Tuning an antibody Fv against a Zymomonas monooxygenase

This site on the Zymomonas antibiotic biosynthesis monooxygenase mixes leucines, prolines and aromatic rings with arginines and glutamates. A binder has to cover the greasy parts without leaving the nearby charges stripped of both water and partners. All structures and binding effects described here are computed, and none has been measured.

Target sequence: MIYEFLQISIKEDTDSEFIAAVEKAKPLFLNSPGCEGLELTRSHEHKGRFCLIIRWASIEAHVEGFRKSDALPKWRALANQYFAEPPRGEHLIPVFEV

Starting Fv: VH: EVQLLESGGGLVQPGGSLRLSCAASGFTFSDYKMSWVRQAPGKGLEWVSSISKSGDKTYYADSVKGRFTISRDNSKNTLYLQMNSLRAEDTAVYYCARLKQPKGSPGSAMDVWGQGTTVTVSS VL: QAVLTQPASLSASPGASASLTCTLRSGFFDDYYNIYWYQQKPGSPPQYLLRYLDDSDKQQGSGVPSRFSGSKDASANAGILLISGLQSEDEADYYCMIQNSRRTVFGGGTKLTVL

Predicted structure:
Amino acid sequence: MIYEFLQISIKEDTDSEFIAAVEKAKPLFLNSPGCEGLELTRSHEHKGRFCLIIRWASIEAHVEGFRKSDALPKWRALANQYFAEPPRGEHLIPVFEV
Amino acid sequence: EVQLLESGGGLVQPGGSLRLSCAASGFTFSDYKMSWVRQAPGKGLEWVSSISKSGDKTYYADSVKGRFTISRDNSKNTLYLQMNSLRAEDTAVYYCARLKQPKGSPGSAMDVWGQGTTVTVSS
Amino acid sequence: QAVLTQPASLSASPGASASLTCTLRSGFFDDYYNIYWYQQKPGSPPQYLLRYLDDSDKQQGSGVPSRFSGSKDASANAGILLISGLQSEDEADYYCMIQNSRRTVFGGGTKLTVL
């Protein structure tokens, strides 16, 4: 299991619309083979900044599965209009959990 | 015909200053963001600076920030680059480029380029 | 580390195809970036070729032949410029570019030789 951390900045005053777009996108992620869950968080310190946290069974489930599937452009079509910047992202490997 | 024509290049000593101009014709200049892009001899393209349609927002590469100032005069259809504290590494051909933003896209293509003007910084 | 990495050179025969890669540094998922491509012939300014985000969101530059096309390889985190039916006039330097609201970054360029 690995995490995808996707850092998203949105256009001014579009929080509610963006959150609704991510809610519509839930099945695109959850129905992708190897997706184990997702969570959308909002930054406390930075207005209009979110992190979409997705649990994947493996990096391949994200990179070879979701990112090469028809789900990726459908996800972008739901959310792209709200991005102030192209999202930044990385994969995080769990080291420990307390 | 859409055209961009740079001028103001030349030979200058280190620490000197130059002002580049880019004359625009064949399109509504005030409808477009603009950029300067440079190319050192035998090297690749390096983005230098960009400016918004109205001129109220300006952006610079770290290598030129604090030394170069981009500006525009929409009544004269002209883009400018004021270059101060010039260094040998600023030696390049300087291009101006028009930025065309596709509908609904945050990014812009550099769809029209000038012929370039050469800046040589040498003792 | 460079944000965009391109191979310095590539050779291909007339009539063949060439794939020019533009690899994004870790932290930049190619999924979310428009990849812009430019051609530059010796002694001339660059010319805009095309932009690619995905198959439903792409743009060919004015007058650019359809044998130039864009794609992406998620496994490599790379944009790809495909040139099919190579002609001698395609011998040039090719640059990729990405941008956000504040900055623009070019790749180092690939010299394509047609021989």

Binder residues are marked HC (heavy chain) or LC (light chain), and unmarked residues belong to the target. Numbering is sequential along each chain.

The starting model relies mostly on CDR-L1. LC Phe29 lies against the target's strands, LC Tyr32 sits among Leu6, Trp75, Arg76, Phe83 and Pro87, and LC Asp30 and LC Asp31 form salt bridges with Arg67. Each mutant is built on, and compared with, the best design so far, called the template. Swaps come in pairs, so their individual roles are inferences.

1. LC p.Gly27Ala + p.Tyr32Phe gives weaker predicted binding. LC Gly27 makes backbone hydrogen bonds to Arg88 and Gly89, which alanine loses. LC Phe32 stays in the hydrophobic patch but, lacking a hydroxyl, gives up the hydrogen bond to Trp75. Framework residue LC Ser75 also loses its bonds to Glu64 and Lys68. Any of these losses could matter, and the starting design remains the template.

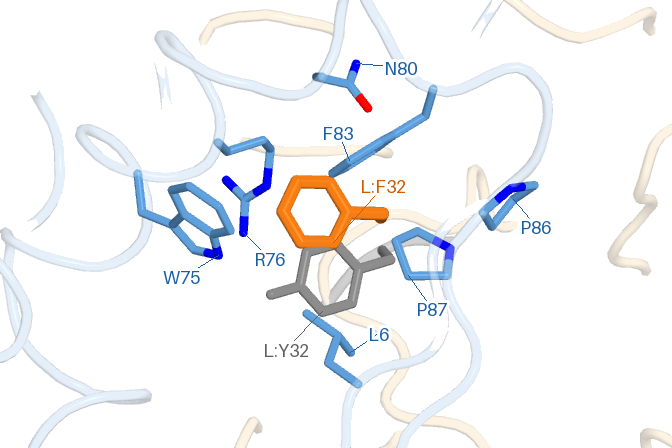
LC p.Tyr32Phe, with the old side chain gray, the new one orange, and target residues including Trp75, Phe83 and Pro87 blue. These views use one predicted model apiece and draw its polar contacts as dashes; the discussion ignores those that don't recur across predictions.

2. With LC p.Phe29Trp + p.Asn100Asp, predicted binding is stronger. LC Trp29 meets the same residues as the phenylalanine (Glu4, Leu6, His62 and Gly89 through His91), and its larger ring may cover them better. In CDR-L3, LC Asn100 only grazes the target, while the aspartate puts a negative charge near Glu85, which looks unhelpful. Tryptophan is thus the likelier contributor, but both swaps enter the template.

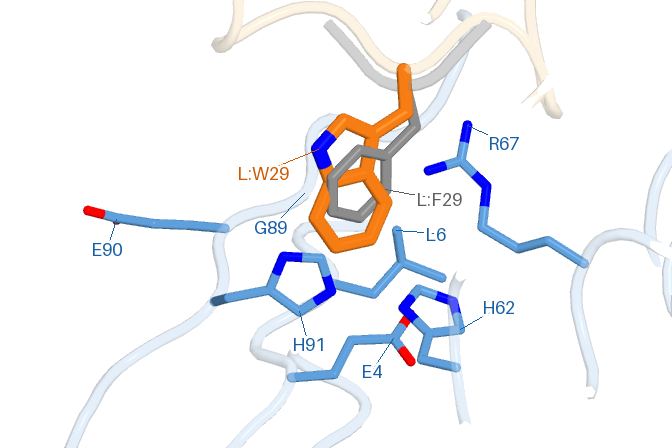
LC p.Phe29Trp beside target Glu4, Leu6, His62 and His91.

3. Predicted binding is much weaker for LC p.Tyr32Val + p.Tyr33Asn. The complex cannot be modelled reliably, so the new contacts are unknown. In the template, LC Tyr32 fills the patch around Trp75 and LC Tyr33 rests on Pro86, and two short side chains probably cannot replace those rings. The template is kept.

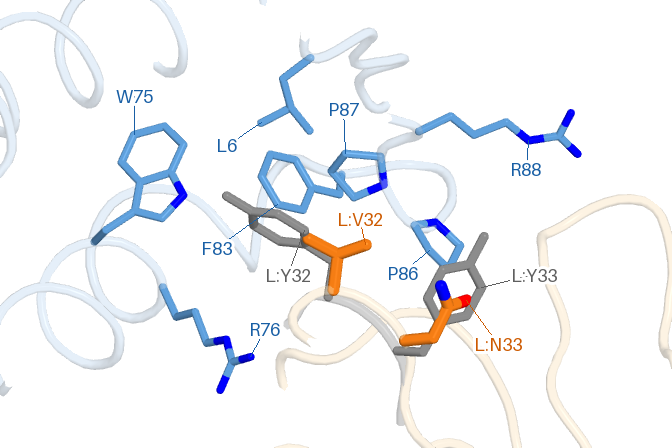
LC p.Tyr32Val + p.Tyr33Asn with target Trp75, Phe83, Pro86 and Pro87.

4. HC p.Ser105Gln + LC p.Tyr33Leu makes predicted binding far weaker. HC Ser105 in CDR-H3 hydrogen-bonds to Asn80, whereas glutamine only brushes it. LC Leu33 still contacts Pro86, but LC Ser101 loses its hydrogen bonds and packing with Glu85. The damage may therefore extend beyond the swapped positions, and neither swap is retained.

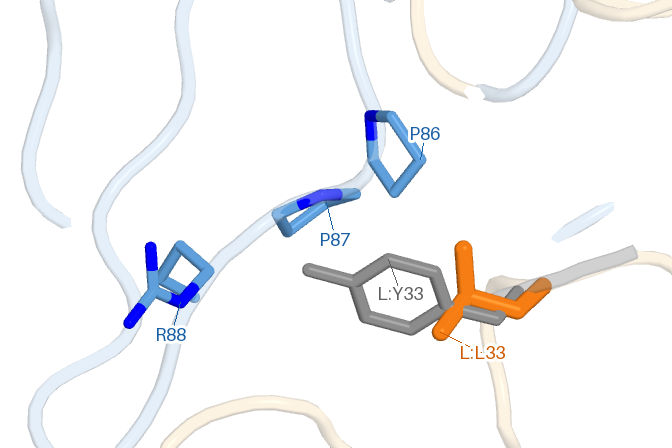
LC p.Tyr33Leu next to target Pro86, Pro87 and Arg88.

5. For LC p.Asp31Gln + p.Ser101Asn, predicted binding is weaker. LC Gln31 preserves the packing against Arg67 and Leu72 and the backbone bond to Arg76, but a neutral hydrogen bond replaces the salt bridge to Arg67. LC Asn101 loses serine's hydrogen bonds to Glu85. Both swaps plausibly leave a target charge less well partnered, and the template stands.

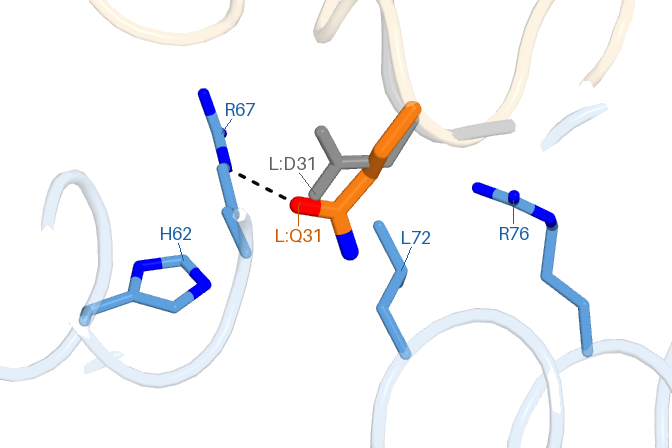
LC p.Asp31Gln among target His62, Arg67, Leu72 and Arg76.

6. HC p.Ser105Gly + LC p.Asp31Arg leads to much weaker predicted binding and is dropped. No dependable pose emerges, so any explanation rests on the template. Arginine would put a positive charge beside Arg67 and Arg76, where LC Asp31 supplies a negative one, and glycine removes the HC Ser105 hydroxyl near Asn80.

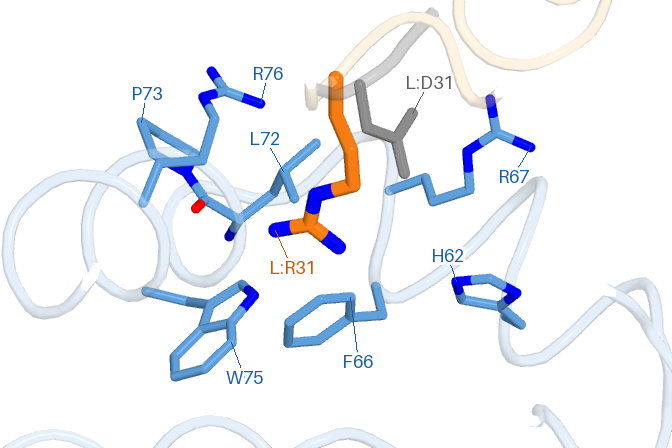
LC p.Asp31Arg laid onto the template's pose, with target Arg67, Leu72 and Arg76.

7. Predicted binding comes out weaker with LC p.Asp30Ile + p.Tyr33Thr. LC Ile30 forfeits a salt bridge to Arg67, and LC Thr33 hardly reaches Pro86, on which the tyrosine lies. LC Trp29 also trades contacts, gaining Arg67 and a hydrogen bond to Glu4 but losing its packing against Glu4 and Leu6. Lost charge pairing or lost coverage could be responsible. The template is unchanged.

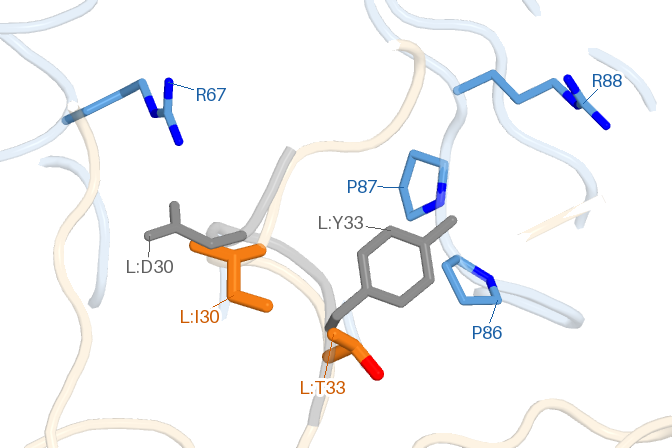
LC p.Asp30Ile + p.Tyr33Thr with target Arg67, Pro86 and Arg88.

8. HC p.Gly104Gln + LC p.Asp30Gly leaves predicted binding about the same, and the template stays. The salt bridge from LC Asp30 to Arg67 disappears again, while HC Gln104 gains a backbone hydrogen bond to Asn80, which glycine only skims. Either that bridge is dispensable or the gain offsets it. The first reading would point to threonine, or to isoleucine's bulk, as the trouble in mutant 7.

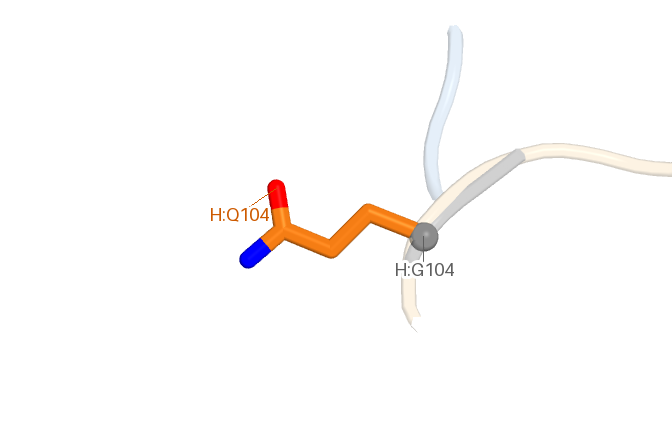
HC p.Gly104Gln, with no target residue near enough to be drawn.

9. LC p.Asp31Pro + p.Tyr32Trp yields weaker predicted binding. LC Pro31 keeps the packing and the backbone bond to Arg76 but cannot form a salt bridge with Arg67. LC Trp32 covers much the same patch as tyrosine, without the hydrogen bond to Trp75. Packing alone apparently does not make up for these polar interactions, and the pair is set aside.

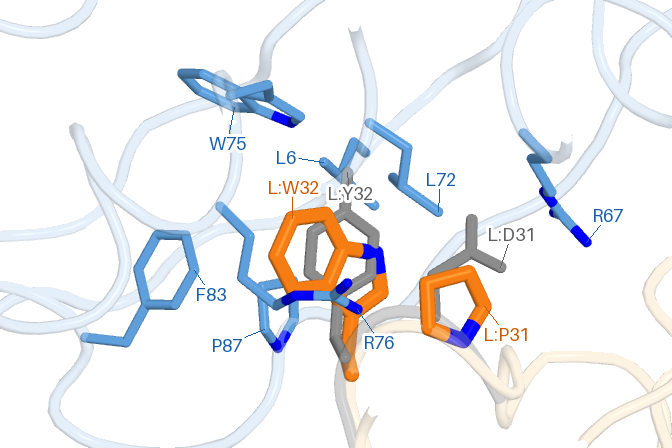
LC p.Asp31Pro + p.Tyr32Trp with target Arg67, Leu72, Trp75 and Phe83.

10. With LC p.Asp31Pro + p.Tyr32Phe, predicted binding is far weaker, so the template holds. LC Pro31 now touches only Leu72, LC Phe32 loses Trp75 and Arg76, and LC Leu53 also comes off Arg76. This mutant differs from the previous one only at LC position 32, so alongside proline the predictions prefer tryptophan to phenylalanine, perhaps because the bigger ring still reaches the helix.

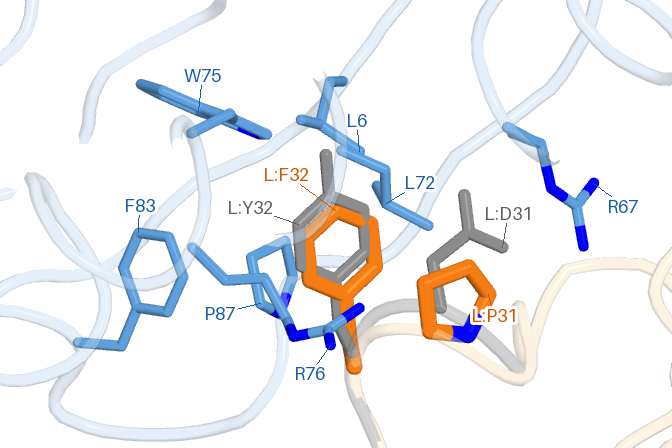
LC p.Asp31Pro + p.Tyr32Phe with target Leu6, Leu72, Trp75 and Arg76.

11. Much weaker predicted binding follows from LC p.Asp31Tyr + p.Tyr32Val. The placement of the Fv is too uncertain to read contacts from. The pair removes both a carboxylate facing Arg67 and the ring beside Trp75, which probably deprives CDR-L1 of its anchorage. Neither swap is kept.

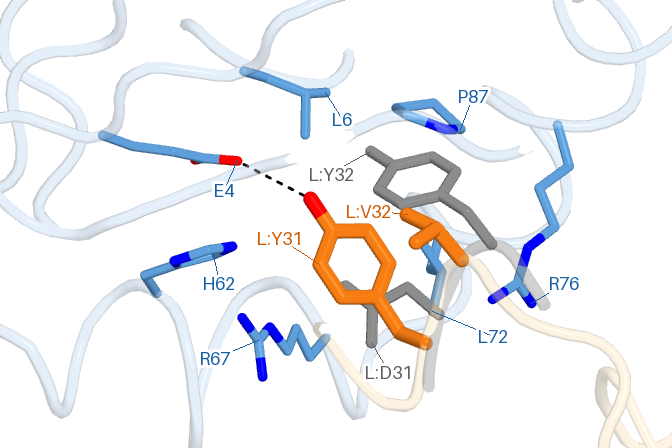
LC p.Asp31Tyr + p.Tyr32Val with target Leu6, Arg67, Leu72 and Arg76.

12. HC p.Pro102Val + p.Gly104Asn produces stronger predicted binding. HC Asn104 packs against Gln81, which glycine scarcely meets, and HC Pro106 gains contact with Ala84. Neither proline nor valine at HC position 102 engages the target consistently, so contacts do not explain any effect there, although removing a proline could let CDR-H3 settle differently. Both swaps join the template.

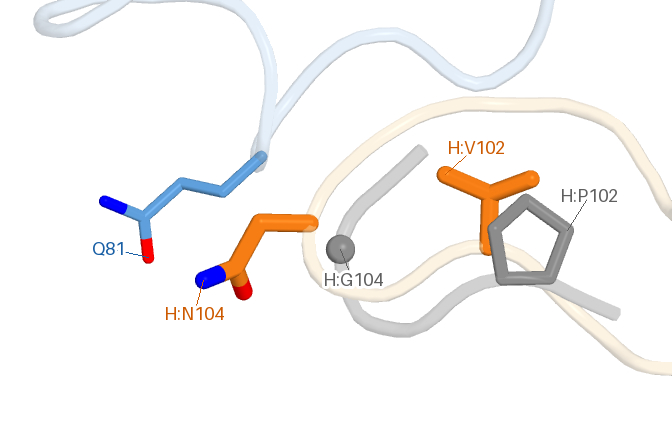
HC p.Pro102Val + p.Gly104Asn with target Gln81.

13. For HC p.Pro106Asp + LC p.Ser101Phe, predicted binding is weaker. HC Pro106 lies along the target loop from Phe83 to Pro86, and aspartate exchanges that packing for a salt bridge to Lys11. LC Phe101 touches Glu85 but cannot hydrogen-bond to it as serine does. The new charge pair seemingly fails to repay these losses, and the template is retained.

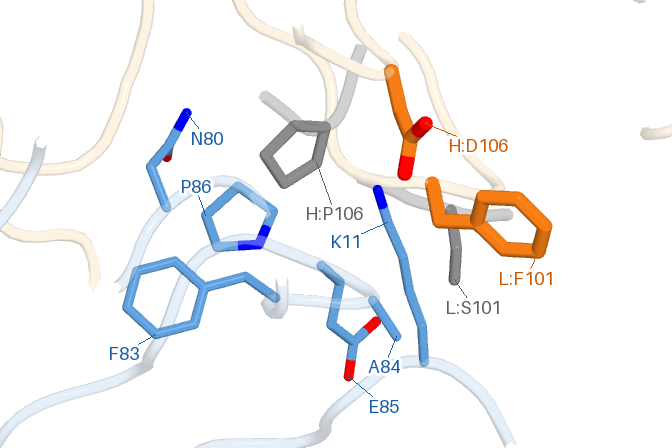
HC p.Pro106Asp + LC p.Ser101Phe with target Lys11, Ala84, Glu85 and Pro86.

14. LC p.Tyr32Met + p.Asp100Leu makes predicted binding much weaker and is discarded. LC Met32 holds on to Leu6 and Pro87 but loses Trp75, Arg76 and Phe83. LC Leu100 removes the like charge near Glu85 and makes no lasting contact. Any relief from that repulsion is probably outweighed by losing the tyrosine.

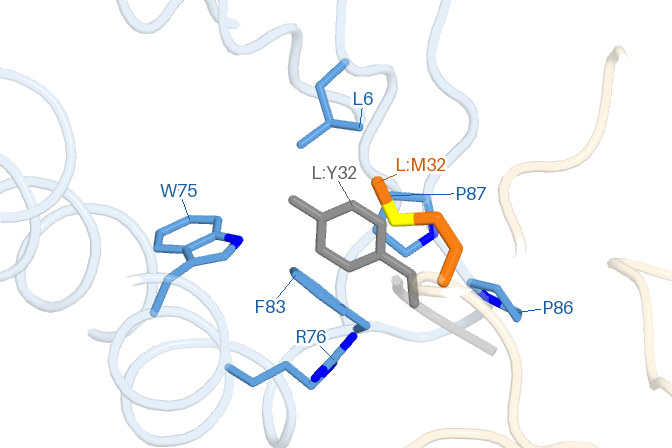
LC p.Tyr32Met among target Leu6, Trp75, Phe83 and Pro87.

15. LC p.Tyr33Phe + p.Leu53Tyr gives stronger predicted binding. LC Phe33 keeps a ring on Pro86 and adds contact with Arg88, suggesting that the hydroxyl is unnecessary here. In CDR-L2, LC Tyr53 preserves leucine's packing against Arg76 and extends to Asn80, with which it also forms a hydrogen bond. These gains appear to outweigh HC Asn104 leaving Gln81 and HC Pro106 leaving Pro86. Both swaps are carried forward.

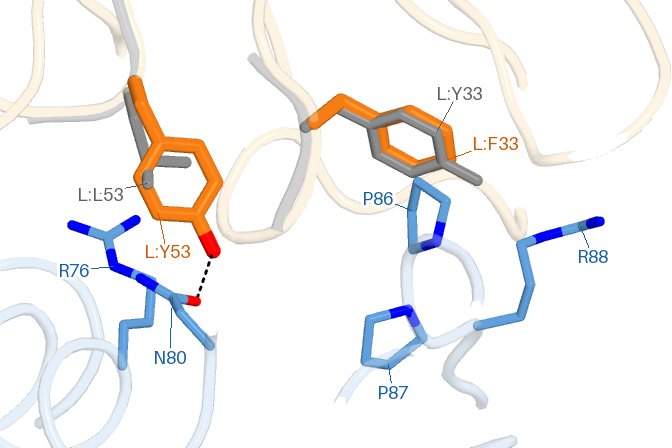
LC p.Tyr33Phe + p.Leu53Tyr with target Arg76, Asn80, Pro86 and Arg88.

Mutant 15 is the best design overall, with a confidently modelled interface and much stronger predicted binding than the start. It carries HC p.Pro102Val + p.Gly104Asn and LC p.Phe29Trp + p.Tyr33Phe + p.Leu53Tyr + p.Asn100Asp.

Final Fv: VH: EVQLLESGGGLVQPGGSLRLSCAASGFTFSDYKMSWVRQAPGKGLEWVSSISKSGDKTYYADSVKGRFTISRDNSKNTLYLQMNSLRAEDTAVYYCARLKQVKNSPGSAMDVWGQGTTVTVSS VL: QAVLTQPASLSASPGASASLTCTLRSGFWDDYFNIYWYQQKPGSPPQYLLRYYDDSDKQQGSGVPSRFSGSKDASANAGILLISGLQSEDEADYYCMIQDSRRTVFGGGTKLTVL

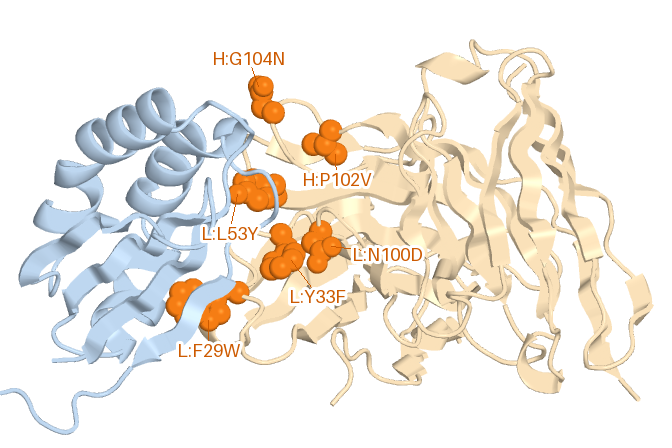
The whole final complex, with the target pale blue, the binder pale orange, and side chains that differ from the start as orange spheres.

For this target, the predictions favor an aromatic CDR-L1 supported by well-placed polar groups. That means a large ring such as tryptophan at LC 29 against the strands, tyrosine at LC 32 to fill the hydrophobic patch and bond to Trp75, and a ring at LC 33 over Pro86. They also favor aspartate at LC 31 facing Arg67, tyrosine at LC 53 spanning Arg76 and Asn80, serine at LC 101 bonding to Glu85, and proline at HC 106 against the target loop. LC Asp30 looks more negotiable. With the caution that all the swaps come in pairs, the things to avoid are replacing LC Tyr32, putting a non-aromatic side chain at LC 33, neutralizing or reversing the charge at LC 31, and giving up the hydrogen bond to Glu85.